# Mutating an antibody Fv against an Actinomycetes HIT domain protein

The starting design was an antibody Fv modelled against a HIT domain-containing protein from Actinomycetes, where it sat over the N-terminal helix and the loop that follows. All structures and binding effects described here were predicted by computation, with no experimental measurements.

Target sequence: MTTLFSRIIAGELPGRFVWQDPEIVAFLSIAPLRPGHTLVVPRREVDRWTDADGALLARCFEVAQAIGQGVQRAWNAPRAGLVIAGFEVPHLHIHVAPVWDMSDFDFSKAKQEEDQSAMDEAAAKLRAALLELGYEQAGDFGPGV

Starting design: VH: EVQLVESGGGLVQPGGSLRLSCAASGFDIDDHAIHWVRQAPGKGLEWVASIFTDDDSTSYADSVKGRFTISADTSKNTAYLQMNSLRAEDTAVYYCARFSYNDSIYWGQGTLVTVSS VL: DIQMTQSPSSLSASVGDRVTITCRASQSIYNLLAWYQQKPGKAPKLLIYSASSLASGVPSRFSGSRSGTDFTLTISSLQPEDFATYYCQQIYSDKITFGQGTKVEIK

Residues are numbered sequentially along each chain, without an antibody numbering scheme. Heavy-chain His35 hydrogen-bonded to target Glu12, while heavy-chain Tyr101 paired its backbone with that of Glu12 and lay against target Leu13 and Pro14. The backbone of light-chain Ile91, Tyr92 and Ser93 hydrogen-bonded to target Arg7. Each round was made from, and compared with, the baseline, meaning the best design up to that point.

## Round 1: heavy-chain S59Y and light-chain Y92F

Heavy-chain S59Y with light-chain Y92F greatly underperformed in silico and was dropped. Ser59 in CDR-H2 had only grazed target Thr2, and Tyr92 in CDR-L3 had held target Arg7 through its backbone. The variant could not be placed reliably on the target. A tyrosine may have been too bulky at position 59, but neither mutation was tested alone.

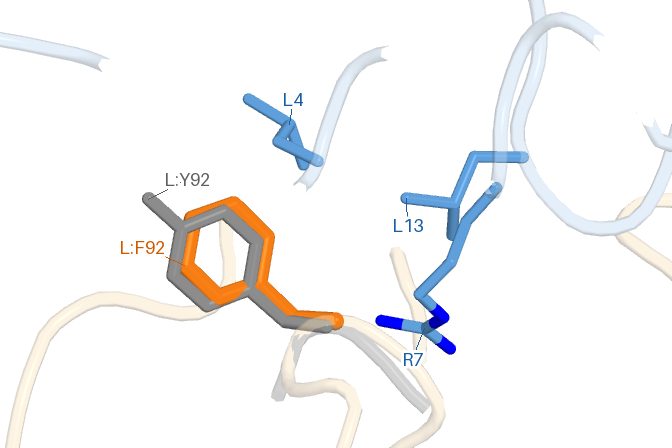
Light-chain Y92F laid onto the earlier design's pose, with the old side chain gray, the new one orange, and target Leu4, Arg7 and Leu13 blue. These views use one predicted model apiece and draw its polar contacts as dashes; the text counts only contacts that most of the models share.

## Round 2: heavy-chain H32K and F52L

Together, heavy-chain H32K and F52L were expected to enhance affinity, and both entered the baseline. In CDR-H1, Lys32 brushed target Ala10 as the histidine had. In CDR-H2, Phe52 had rested against target Thr2, Arg7, Ala10 and Glu12, whereas Leu52 met Thr2, Ser6 and Ala10. The smaller hydrophobic side chain may have fitted the helix better, although the gain could have come from either mutation.

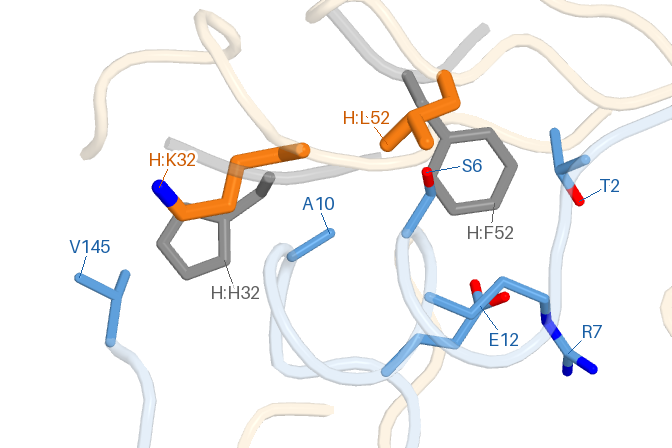
Heavy-chain F52L and H32K with target Thr2, Ser6, Arg7, Ala10 and Glu12.

## Round 3: heavy-chain S100T and N102D

Heavy-chain S100T and N102D left predicted affinity about the same, so the baseline stood. Ser100 in CDR-H3 had hydrogen-bonded to the backbone of target Gly11. Threonine leaned against target Glu12 instead, possibly an even trade. Position 102 made no lasting target contact as either asparagine or aspartate.

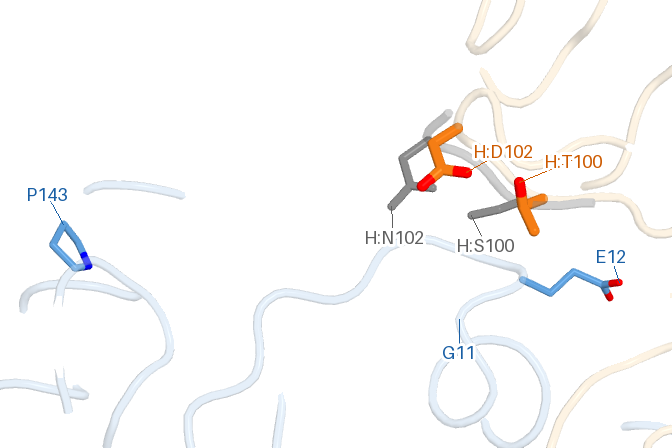
Heavy-chain S100T and N102D with target Gly11, Glu12 and Pro143.

## Round 4: light-chain D94L

Light-chain D94L was expected to reduce affinity sharply and was not kept. Asp94 in CDR-L3 had lain against target Arg7. Leucine touched both Arg7 and target Thr2, but a backbone hydrogen bond between heavy-chain Thr58 and target Met1 disappeared. The added hydrophobic contact apparently could not make up for losing that bond and a negative charge beside the arginine.

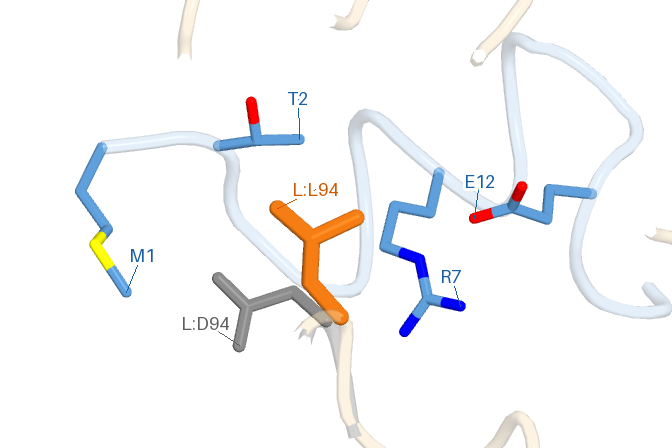
Light-chain D94L with target Met1, Thr2, Arg7 and Glu12.

## Round 5: light-chain I96E

With light-chain I96E, the design underperformed by a wide margin in silico, and isoleucine was retained. Ile96 in CDR-L3 had made only marginal contact with target Arg7. Although glutamate can pair with arginine, no dependable binding arrangement emerged for this variant. One possible reason is the cost of taking a charge out of water without a well-placed partner.

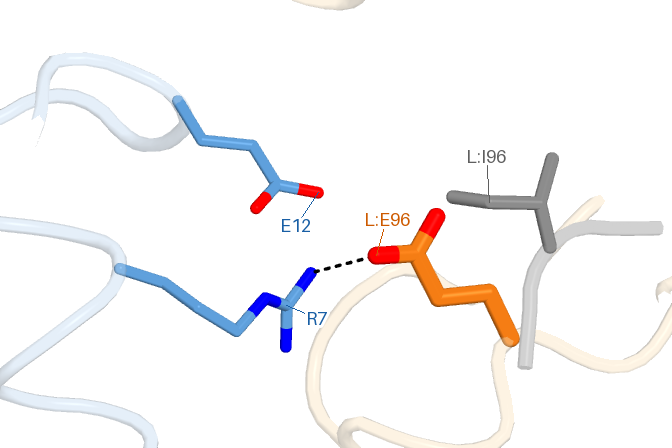
Light-chain I96E with target Arg7 and Glu12.

## Round 6: heavy-chain D55V

Heavy-chain D55V outperformed the baseline in silico and was carried forward. Asp55 in CDR-H2 had put a negative charge close to target Glu45. Valine settled against that same glutamate, probably relieving the repulsion. Hydrogen bonds also appeared from heavy-chain Lys32 to the backbone of target Ala10, and from heavy-chain Ser57 to the backbone of target Met1 and Thr2, suggesting that the heavy chain now sat more snugly.

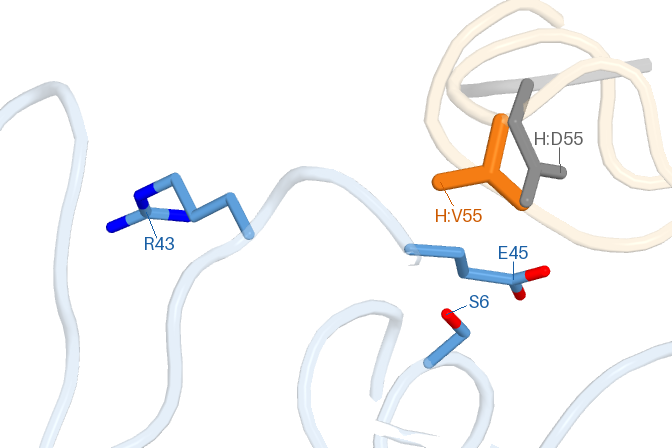
Heavy-chain D55V with target Ser6, Arg43 and Glu45.

## Round 7: heavy-chain A33V and D54E

Heavy-chain A33V plus D54E was expected to enhance affinity, and the pair joined the baseline. Ala33 in CDR-H1 had scarcely reached target Glu12, while the larger valine pressed against it. Position 54 had no persistent target contact before or after. Elsewhere, heavy-chain Ser59 gained a hydrogen bond to the backbone of target Thr2, and light-chain Tyr92 came against target Leu4. Filling space beside Glu12 is a plausible explanation, but A33V was never separated from D54E.

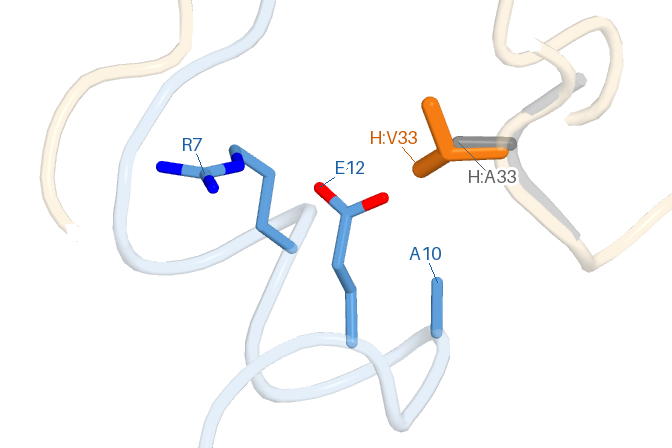
Heavy-chain A33V with target Arg7, Ala10 and Glu12.

## Round 8: heavy-chain Y101W and light-chain Y30L

Combining heavy-chain Y101W with light-chain Y30L roughly matched the baseline in silico, and neither was adopted. Trp101 preserved the backbone hydrogen bond with target Glu12 and the contact with target Leu13 and Pro14. In CDR-L1, Tyr30 had rested on target Ile30 and Glu113, which leucine only skimmed. The heavy-chain Ser59 bond to target Thr2 and the light-chain Tyr92 contact with target Leu4 were also lost. The contacts did not explain why these losses cost so little.

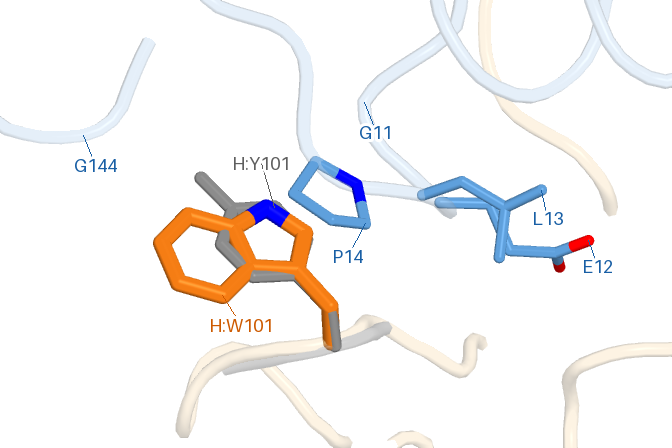
Heavy-chain Y101W with target Gly11, Glu12, Leu13, Pro14 and Gly144.

## Round 9: light-chain Y92L

Predicted affinity held steady with light-chain Y92L, and the baseline kept its tyrosine. Leucine gave up the contact with target Leu4 but maintained the backbone hydrogen bond to target Arg7. This suggested that the main chain mattered more here than the aromatic ring.

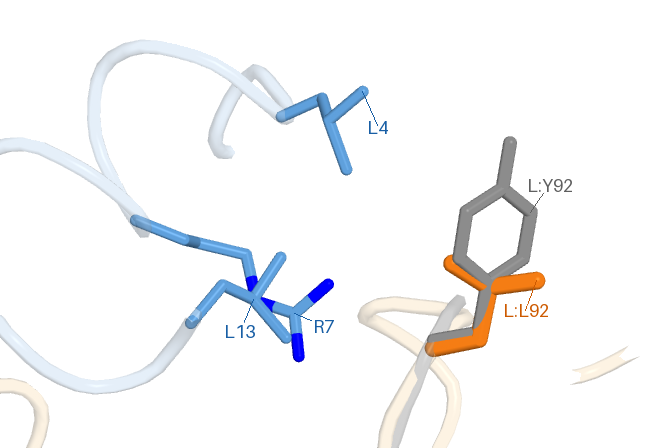
Light-chain Y92L with target Leu4, Arg7 and Leu13.

## Round 10: heavy-chain Y101W

On its own, heavy-chain Y101W performed about level with the baseline in silico and was set aside. Like tyrosine, tryptophan paired its backbone with target Glu12 and covered target Leu13 and Pro14, and it also reached target Gly144. Either ring seemed sufficient for this hydrophobic patch, with no evident benefit from the extra reach.

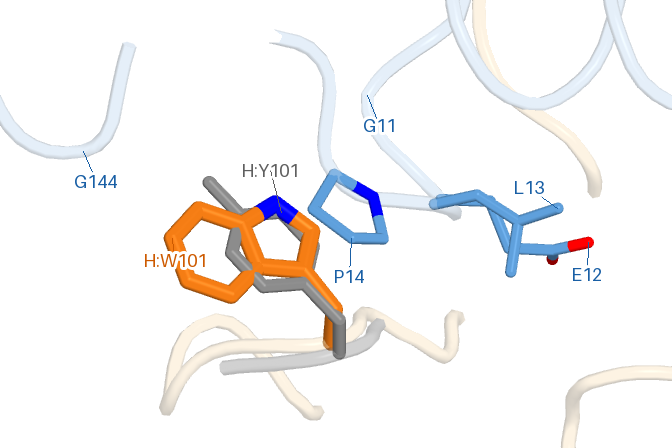
Heavy-chain Y101W alongside target Gly11 through Pro14 and Gly144.

## Round 11: heavy-chain S100A

Heavy-chain S100A was expected to leave affinity essentially unchanged and was not carried forward. Removing the hydroxyl eliminated the hydrogen bond to the backbone of target Gly11, leaving faint contact with Gly11 and Glu12. As with threonine in round 3, the bond appeared dispensable, perhaps because water could satisfy the same backbone group.

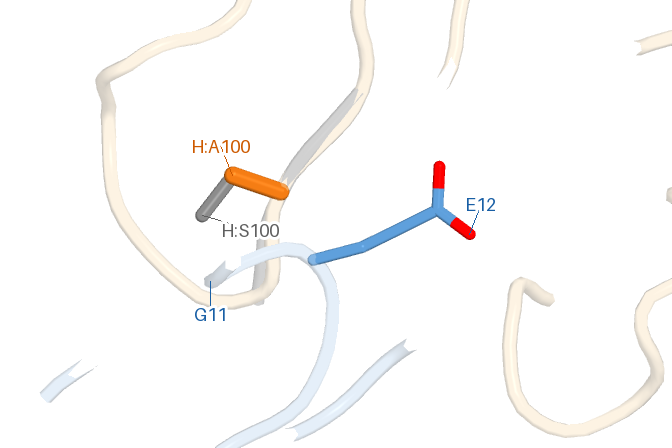
Heavy-chain S100A with target Gly11 and Glu12.

## Round 12: heavy-chain F99R and light-chain Y92W

Heavy-chain F99R with light-chain Y92W was expected to reduce affinity greatly, and both were discarded. Phe99 in CDR-H3 had hardly met target Glu12. Arginine lay against it, but no salt bridge was seen. Trp92 kept the contact with target Leu4 and the backbone bond to target Arg7.

Heavy-chain Tyr101 gained hydrogen bonds to the backbone of target Gly11 and Gly144. Meanwhile, heavy-chain Lys32 and Ser100 lost their bonds to target Ala10 and Gly11, and light-chain Tyr30 parted from target Glu113. A poorly satisfied charge or an oversized ring may have shifted the interface, but their effects could not be separated.

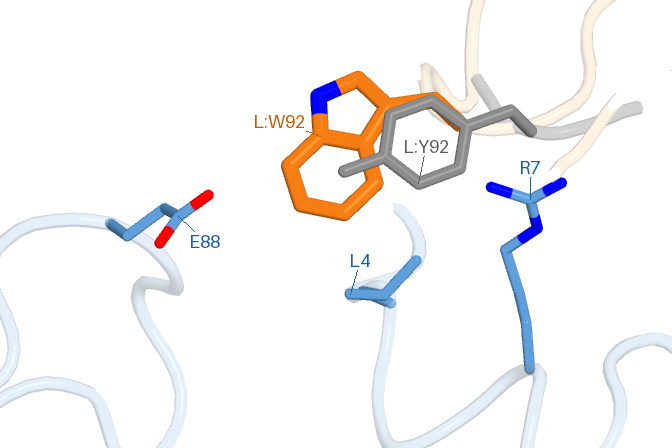
Light-chain Y92W with target Leu4, Arg7 and Glu88.

## Round 13: heavy-chain I105T

Heavy-chain I105T made no clear difference in silico, so the baseline remained. Neither side chain at this CDR-H3 position consistently reached the target. Light-chain Tyr92 lost its contact with target Leu4, which again seemed to matter little.

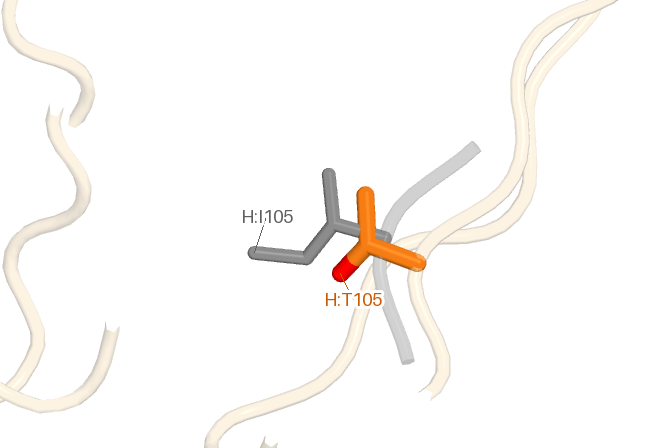
Heavy-chain I105T, with no target residue near enough to be drawn.

## Round 14: heavy-chain D31N

Little change in affinity was predicted for heavy-chain D31N, and it was left out. Both aspartate and asparagine in CDR-H1 only brushed target Ala10. Unlike heavy-chain Asp55, this aspartate had shown no close approach to a like charge, so there was presumably little repulsion to relieve.

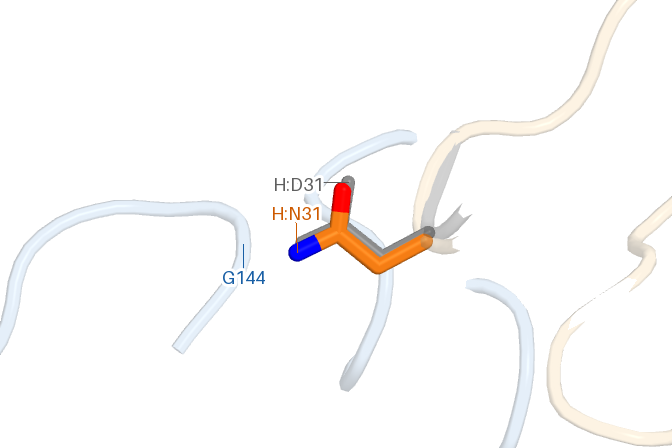
Heavy-chain D31N with target Gly144.

## Round 15: heavy-chain S100A and light-chain Y92L

Heavy-chain S100A paired with light-chain Y92L came out about even in silico and did not replace the baseline. Ala100 again lacked the bond to target Gly11, and Leu92 left target Leu4 while keeping its backbone bond to target Arg7. Heavy-chain Tyr101 gained a hydrogen bond to the backbone of target Gly144, and heavy-chain Ser59 lost its bond to target Thr2. Mutations tolerated separately were thus also tolerated together.

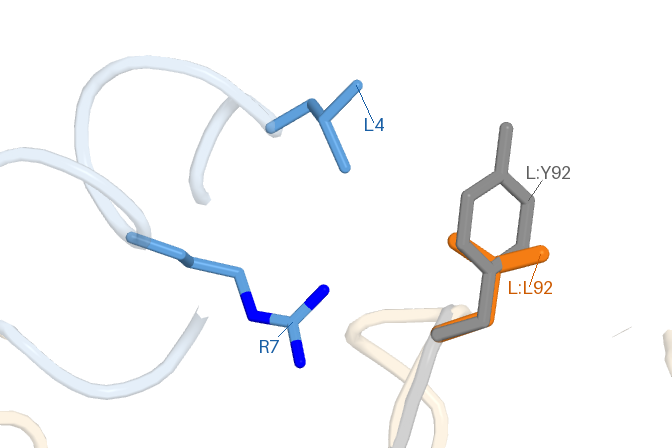
Light-chain Y92L with target Leu4 and Arg7.

## The final design

The best design came from round 7 and far outperformed the starting Fv in silico. It carried heavy-chain H32K, A33V, F52L, D54E and D55V with an unchanged light chain, and its interface was predicted with confidence.

Final design: VH: EVQLVESGGGLVQPGGSLRLSCAASGFDIDDKVIHWVRQAPGKGLEWVASILTEVDSTSYADSVKGRFTISADTSKNTAYLQMNSLRAEDTAVYYCARFSYNDSIYWGQGTLVTVSS VL: DIQMTQSPSSLSASVGDRVTITCRASQSIYNLLAWYQQKPGKAPKLLIYSASSLASGVPSRFSGSRSGTDFTLTISSLQPEDFATYYCQQIYSDKITFGQGTKVEIK

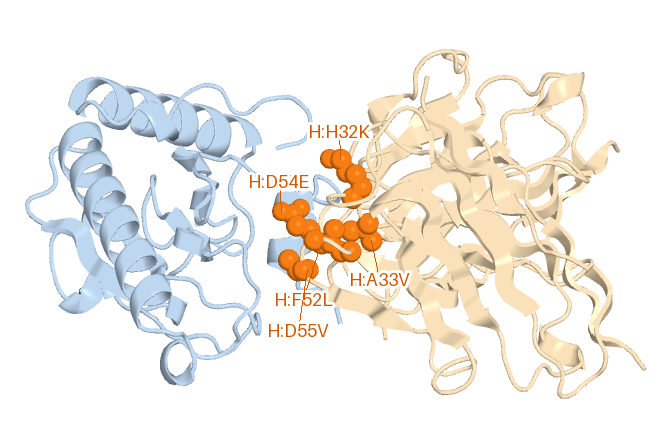
The whole final complex, with the target pale blue, the binder pale orange, and side chains that differ from the start as orange spheres.

## What the predictions favored

The favored interface centred on target Arg7 and Glu12. Arg7 was held by the backbone of light-chain Ile91 and Tyr92, with acidic light-chain Asp94 alongside. Glu12 met heavy-chain His35, Val33 and the Tyr101 backbone. An aromatic ring at heavy-chain 101 joined light-chain Leu32 in covering target Leu13 and Pro14. Small polar residues at heavy-chain 57 to 59 hydrogen-bonded to the target's N-terminus, and light-chain Arg66 formed a salt bridge with target Glu113.

The predictions favored modest aliphatic side chains at heavy-chain 33, 52 and 55. The evidence was clearest at 55, where valine alone replaced an acid facing target Glu45. Serine, threonine and alanine served about equally at heavy-chain 100, as did tyrosine and leucine at light-chain 92.

The predictions argued against leucine at light-chain 94 and glutamate at light-chain 96. They also disfavored heavy-chain S59Y with light-chain Y92F, and heavy-chain F99R with light-chain Y92W, although those mutations were judged only as pairs.